Q: The target is thymidine kinase, with this sequence: MKKRGYLEIISGGMYSGKSEELIRRLKRCSFANIKFQLFKPEIDNRYSENKVVTHDKDSQLSALSVSTPKELISLVESDTTVVGIDEVQFFDETIVEVIEQLNEKGIRVVAAGLDMYSTGEPFGSTGILMAKAKYVSKLHAVCVVCGNNAYISKAISENDSANNESTVKVGSVGDYVAVCENCK

The starting binder is this nanobody: QVQLVETGGGLVQPGGSLRLSCAASGFNFVRYFMGWARQVPGKGLEWVSYIADGPYIKYQDSVKGRFTISRDNAKSTVYLQMNSLKPEDTAVYYCATNKYIGKYPSDWDSWGQGTQVTVSS

Structure prediction before any mutation:
Amino acid sequence: MKKRGYLEIISGGMYSGKSEELIRRLKRCSFANIKFQLFKPEIDNRYSENKVVTHDKDSQLSALSVSTPKELISLVESDTTVVGIDEVQFFDETIVEVIEQLNEKGIRVVAAGLDMYSTGEPFGSTGILMAKAKYVSKLHAVCVVCGNNAYISKAISENDSANNESTVKVGSVGDYVAVCENCK
Amino acid sequence: QVQLVETGGGLVQPGGSLRLSCAASGFNFVRYFMGWARQVPGKGLEWVSYIADGPYIKYQDSVKGRFTISRDNAKSTVYLQMNSLKPEDTAVYYCATNKYIGKYPSDWDSWGQGTQVTVSS
Repeated sequence: MKKRGYLEIISGGMYSGKSEELIRRLKRCSFANIKFQLFKPEIDNRYSENKVVTHDKDSQLSALSVSTPKELISLVESDTTVVGIDEVQFFDETIVEVIEQLNEKGIRVVAAGLDMYSTGEPFGSTGILMAKAKYVSKLHAVCVVCGNNAYISKAISENDSANNESTVKVGSVGDYVAVCENCK
Repeated sequence: QVQLVETGGGLVQPGGSLRLSCAASGFNFVRYFMGWARQVPGKGLEWVSYIADGPYIKYQDSVKGRFTISRDNAKSTVYLQMNSLKPEDTAVYYCATNKYIGKYPSDWDSWGQGTQVTVSS
């Protein structure tokens, strides 16, 4: 009898360590000699001669760049038992069905992504995936204003400088900072 | 009705700088990728840079370190700061938007009218 896989979601705002936690979980697979593949979203660059697979040397893990959930599942090898997905919020809504199909095949899926836009609205399918996941880890950064646990990614704008005594100046317009709900 | 209006193009000498702006309206700005593509004379359309909230930022290799994309969600505006400009940067620059990453840039949902950038002595 084939055992079903399950979904783990690592969510949180900017600087919360989501990708590091994803990598940590996948490196444990390496120690256990478990076959895994790591995927990340990238723009479809069909005019580029090197548009096939991207390996990220900085993470010490190889990642396959894909532009759609359909492409992602087509690249999963027959002996793969764990699939990692970074930046899951950027895929269209068919990522939910693709993850379910992987789980039906007995594959454990570990996905990391932002759960909210800087406005607090749900980002992509991350919230739906959190609801369907067996395990959810909502990570926090350190609030740049008060040092409390932060889960909001605040986008700096020109309007923020008019009356913004609570925001530590850490960048220019268009930069992002981690803040808690009291310092937003 | 989605509208994207580019400004800030012009003639500049090599080594100079320009800042492009794209004012957007008619959609929920924060939820969309914003990007810049360029039509170089004698070549096809190529992406330059794109940005999503979060942030998520990508650059074409030939502009890394020289160009900086940014967005101001409160003003529904995306910017491209172009420094150390070279003659090969001469192109019509287009602002574009798309909801998801997966489409090739020429297939993105909406495009601006374009603004000419000319880098010449």

Where do they meet?

A: Structures and binding changes here are all computed predictions, not laboratory measurements. Numbering is sequential along each chain, not by an antibody scheme.

Binder CDR1 rests against target Y117 and T119, CDR2 reaches target M14, S118 and Y176, and CDR3 covers the target stretch from P41 to Y47. All three loops touch F90, on a target helix.

Q: The first step is A52I/G102R/Y104F. What does it do?

A: In the starting design, the initial parent, A52 in CDR2 lies against target F90. In CDR3, G102 grazes the target and Y104 covers target D44 through Y47. The variant ranks lower and is dropped. I52 adds target F123, but R102 and F104 make only glancing contacts and the binder moves, separating its D53 from target Y176. No single substitution can be blamed.

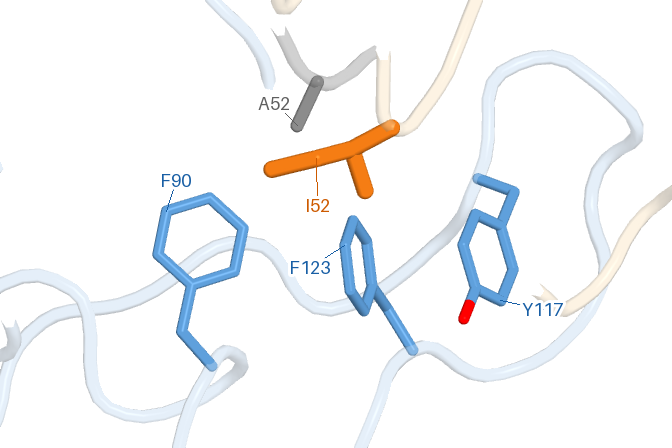
A52I near target F90, Y117 and F123, with the old side chain gray, the new one orange and target residues blue. Only one of the repeated predictions is pictured each time, with dashes for its possible hydrogen bonds; the text follows the consensus of the predictions, so the two can differ.

Q: What about Y104W alone?

A: This replaces the tyrosine lying along target D44, N45, R46 and Y47. It is favored by the calculation and becomes the parent. W104 leans on target I43 instead, and binder I101 gains a backbone-to-backbone hydrogen bond with target F90. The benefit may come from how CDR3 settles as much as from the ring itself.

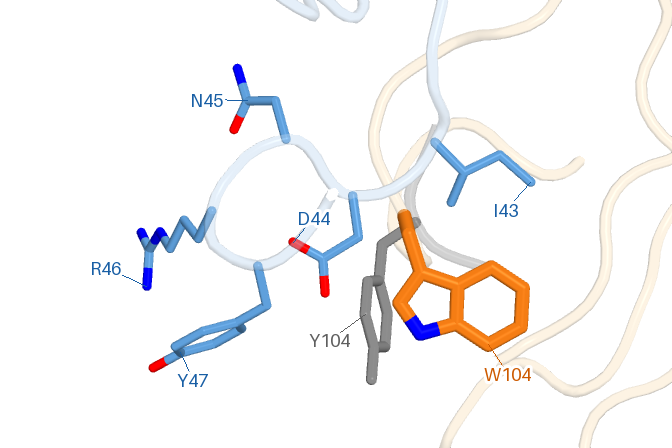
Y104W beside target I43 through Y47.

Q: How does F33I/Y56F fare?

A: F33 in CDR1 touches target F90, while Y56 in CDR2 touches target E87 and F90 and hydrogen-bonds to the P41 backbone. The pair gives a better predicted binder and is carried forward. Both new residues keep the packing, though the bond to P41 goes with the hydroxyl. Binder R31 gains a salt bridge to target E121, while binder Y100 loses its hydrogen bond to target E93. The hydroxyl seems dispensable, but the credit cannot be divided between the substitutions.

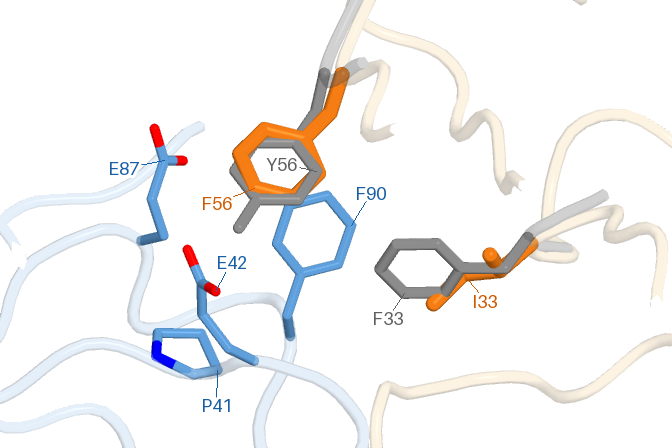
F33I/Y56F with target P41, E42, E87 and F90.

Q: And N98M/G102R/W104D, in CDR3?

A: N98 has no lasting target contact, G102 shares a backbone hydrogen bond with target S67, and W104 touches target I43. The modelled interface improves, making this the parent. R102 only brushes target D92, and neither M98 nor D104 holds a contact. Elsewhere, binder Y50 gains a hydrogen bond to the target E42 backbone, and the binder G54 backbone gains one to target Y176. The effect looks indirect, perhaps letting CDR2 seat more closely.

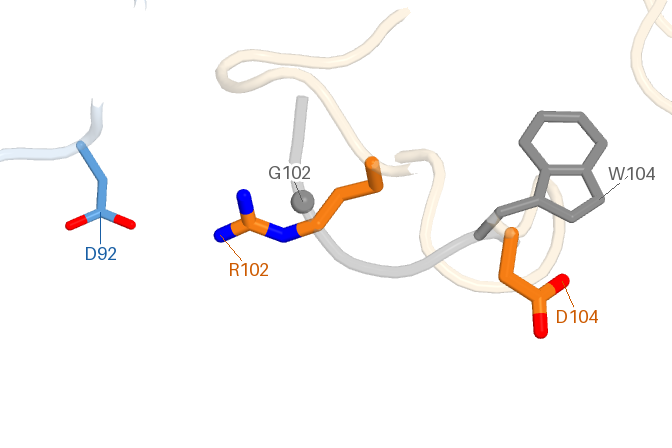
G102R/W104D near target D92, with the old binder overlaid on the new pose.

Q: What happens with D53W/F56Y/K58Q?

A: All are in CDR2. D53 hydrogen-bonds to target S118 and Y176, F56 nestles among target I43, N45, E87, F90 and L114, and K58 forms salt bridges with target E42 and D44. The step is strongly disfavored by the calculation. Y56 keeps its neighbours and Q58 touches target I43, while W53 spreads over target residues including M14, L114 and F123. That nonpolar contact probably fails to repay the lost polar bonds.

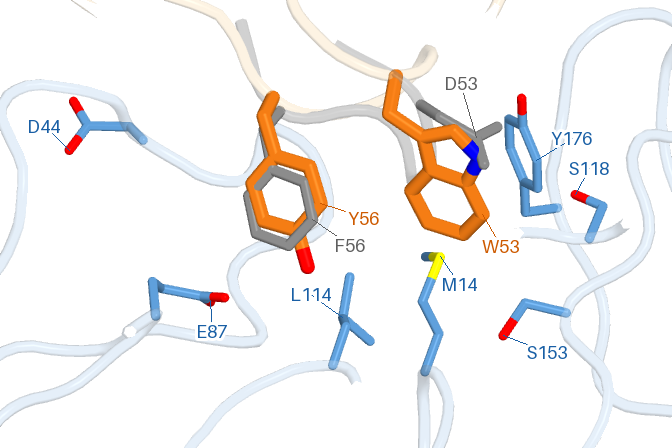
D53W/F56Y among target M14, E87, L114, S118 and Y176.

Q: What does F56Y do by itself?

A: It returns a hydroxyl to the ring beside target E87 and F90. This is predicted to be neutral, so the parent keeps F56. Y56 preserves the packing and adds a hydrogen bond to E87, which may only offset the cost of taking the hydroxyl out of water. That points to D53W, K58Q or the combination as the previous step's problem.

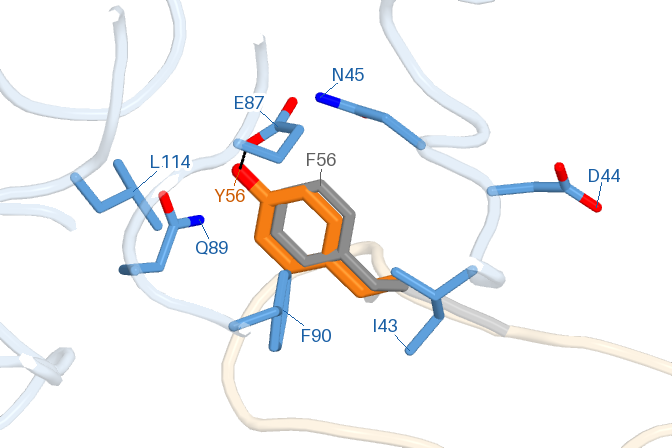
F56Y surrounded by target I43, N45, E87, F90 and L114.

Q: And D53P?

A: D53 touches target Y117 and hydrogen-bonds to target Y176 and to both the side chain and backbone of S118. The variant ranks far lower. It cannot be placed reliably, so its contacts are unknown. Proline lacks the carboxylate for those bonds and may also distort CDR2.

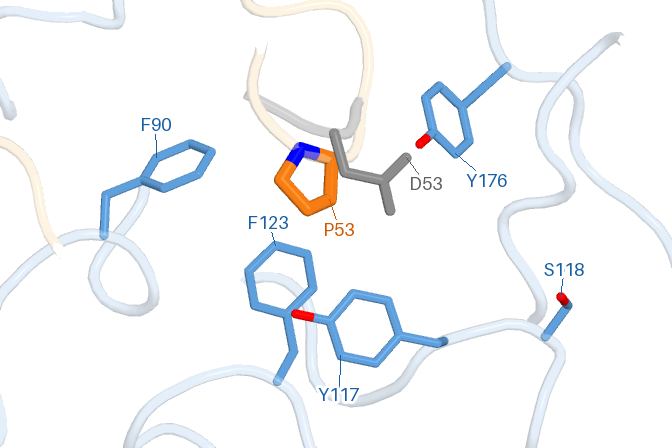
D53P with target Y117, S118 and Y176.

Q: How about F56I?

A: The parent's ring spans from target I43 and N45 to E87, F90 and L114. The modelled interface deteriorates sharply. I56 reaches only F90 and L114, the binder repositions, and the hydrogen bonds from binder Y50 to target E42 and binder D53 to target Y176 disappear. A short, branched side chain apparently cannot fill the ring's space.

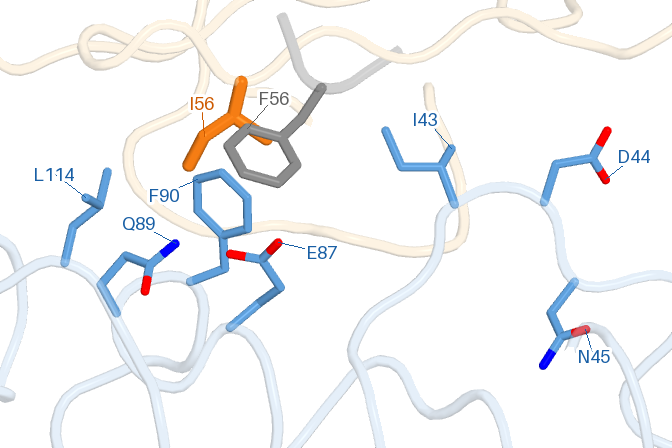
F56I amid target I43, N45, E87, F90 and L114.

Q: And F56M?

A: A flexible chain replaces that same ring between target I43 and F90. The result is a much poorer predicted binder. M56 retains only F90, and binder Y50 and G54 lose their hydrogen bonds to the target. Since tyrosine is tolerated, the site seems to need a flat aromatic shape more than hydrophobicity alone.

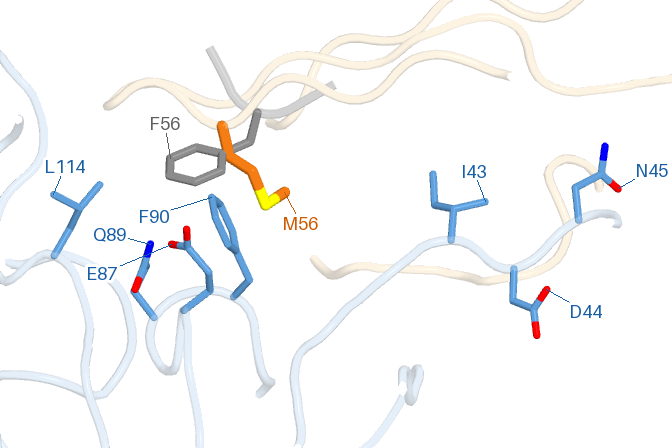
F56M with target I43, E87, F90 and L114.

Q: What does A52V do?

A: The methyl of A52 sits against target F90. Enlarging it is predicted to be strongly deleterious. V52 keeps F90 and adds target I43, but binder framework residues D72 and K75 lose their packing with target V173 and E158. The extra bulk may lever the binder away, which would also fit the step containing A52I.

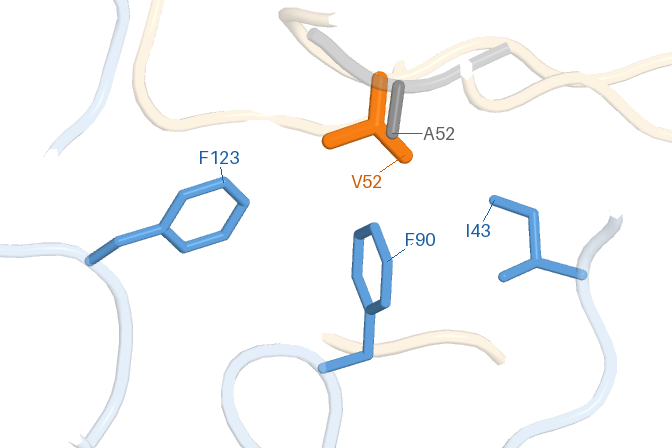
A52V next to target I43, F90 and F123.

Q: What about R31H/K58Y?

A: R31 in CDR1 touches target Y117 and pairs with E121, while K58 pairs with target E42 and D44. This variant ranks far below the parent. H31 hydrogen-bonds to target Y117 and E121, and Y58 lies along target E42 through N45 and bonds to E49. However, the salt bridges go, as does the backbone hydrogen bond between binder I57 and target D44. Lost charge pairing or a displaced CDR2 could be responsible.

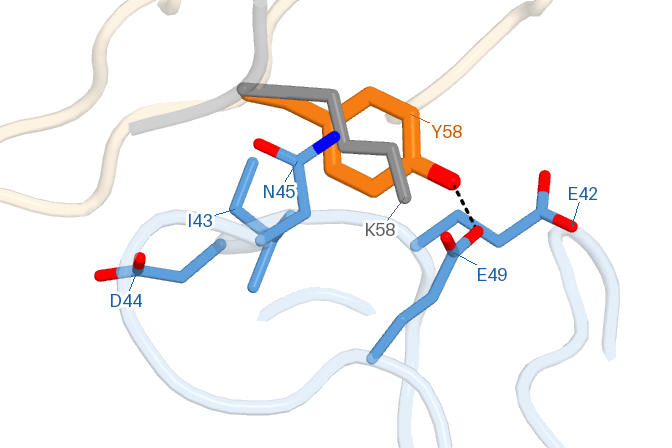
K58Y alongside target E42 through N45 and E49.

Q: How does I33R compare?

A: I33 only skims target F90 in the parent. The calculation is indifferent to the change, and I33 stays. R33 rests on F90, while binder Y100 loses contact with target F91. This position appears to have room for quite different chemistry.

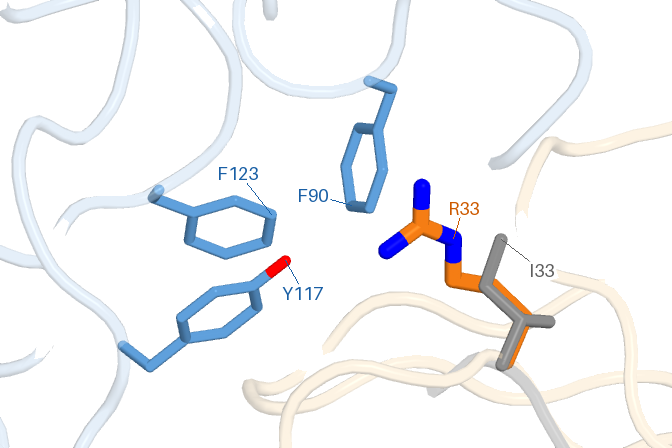
I33R near target F90, Y117 and F123.

Q: And F56Q/Y100L?

A: F56 fills the space beside target F90, and Y100 in CDR3 touches target F91 and D92 and, in this parent, hydrogen-bonds to E93. The pair is heavily disfavored by the calculation, with no trustworthy arrangement to inspect. Losing the ring at 56 is a plausible cause given the earlier steps, but the share due to Y100L is unknown.

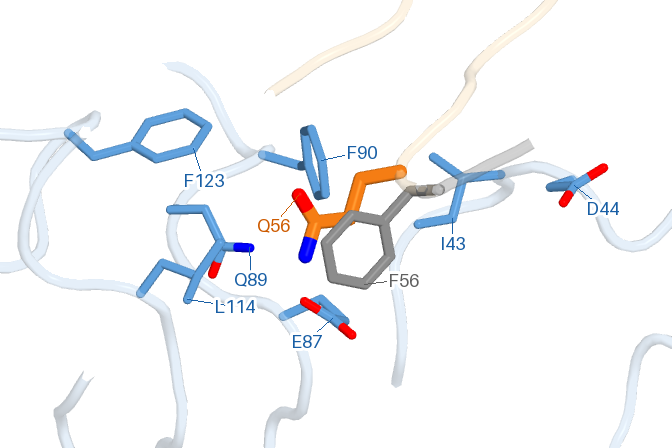
F56Q among target I43, E87, F90, L114 and F123.

Q: What does K58A do?

A: It removes the lysine bridging target E42 and D44. The variant ranks about level with the parent, which is retained. A58 makes only faint contact with target E42 and I43. The salt bridges may add little because water competes for those charges, so their loss alone probably does not explain the steps containing K58Q or K58Y.

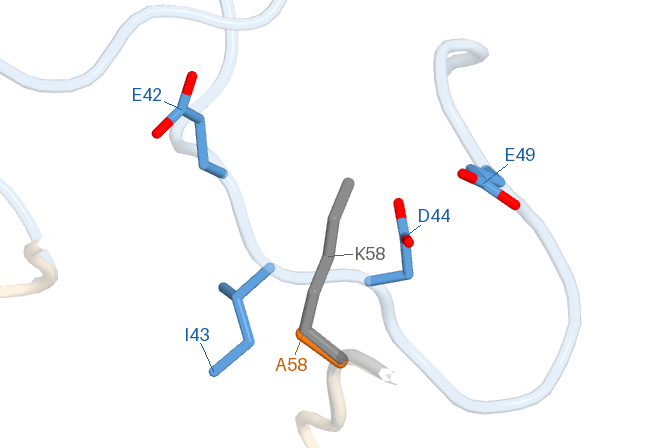
K58A with target E42, I43, D44 and E49.

Q: How about G54P/P55E/F56Y?

A: In CDR2, the G54 backbone bonds to target Y176, P55 touches target M14 and R46, and F56 spans from target I43 to L114. The modelled interface deteriorates greatly. P54 keeps the bond and E55 touches target M14 and Y176, but the binder reorients. Y56 holds only target E87 and F90, and binder Y50 and I57 lose their bonds to the target backbone. As F56Y alone is neutral, changing the glycine-proline turn is the likelier cause.

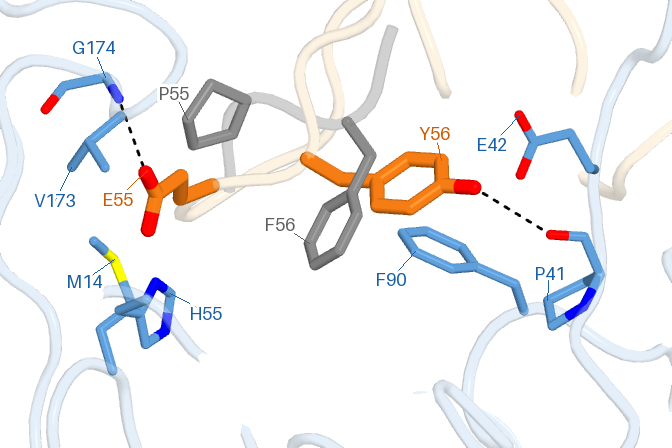
P55E/F56Y near target M14, P41, E42 and F90.

Q: And V30M?

A: V30 in CDR1 rests against target T119. Methionine there makes a far poorer predicted binder. M30 still touches T119, so the contacts do not explain the result.

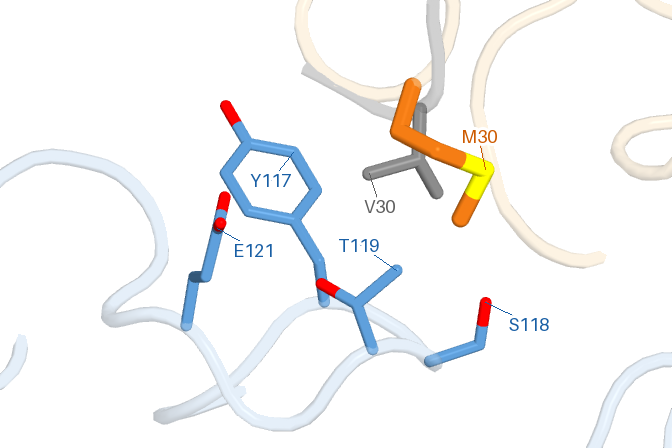
V30M beside target Y117, S118, T119 and E121.

Q: Which design is best overall?

A: It carries F33I/Y56F/N98M/G102R/Y104D, ranks far higher than the start and has a confidently predicted interface. Its sequence is: QVQLVETGGGLVQPGGSLRLSCAASGFNFVRYIMGWARQVPGKGLEWVSYIADGPFIKYQDSVKGRFTISRDNAKSTVYLQMNSLKPEDTAVYYCATMKYIRKDPSDWDSWGQGTQVTVSS

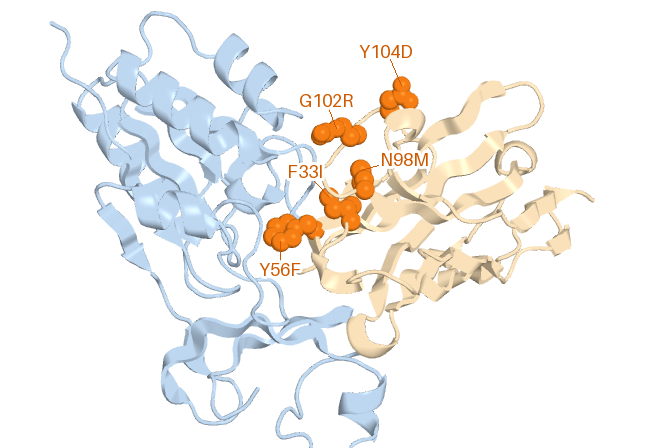
The final complex, with the target pale blue, the binder pale orange and side chains that differ from the start as orange spheres.

Q: What does this target want from a binder?

A: The predictions favor an interface centred on binder CDR2: a small alanine at 52 against target F90, an aspartate at 53 bonding to target S118 and Y176, and an aromatic ring at 56, either phenylalanine or tyrosine. They also favor keeping binder V30 and, less certainly, R31, the G54-P55 turn and the bonds from Y50 and I57 to the target backbone.

Binder position 33 tolerates arginine, 58 tolerates alanine, and 104 needs no ring when N98M/G102R is present. The calculations argue against added bulk at 30 or 52, proline and probably tryptophan at 53, and nonaromatic side chains at 56.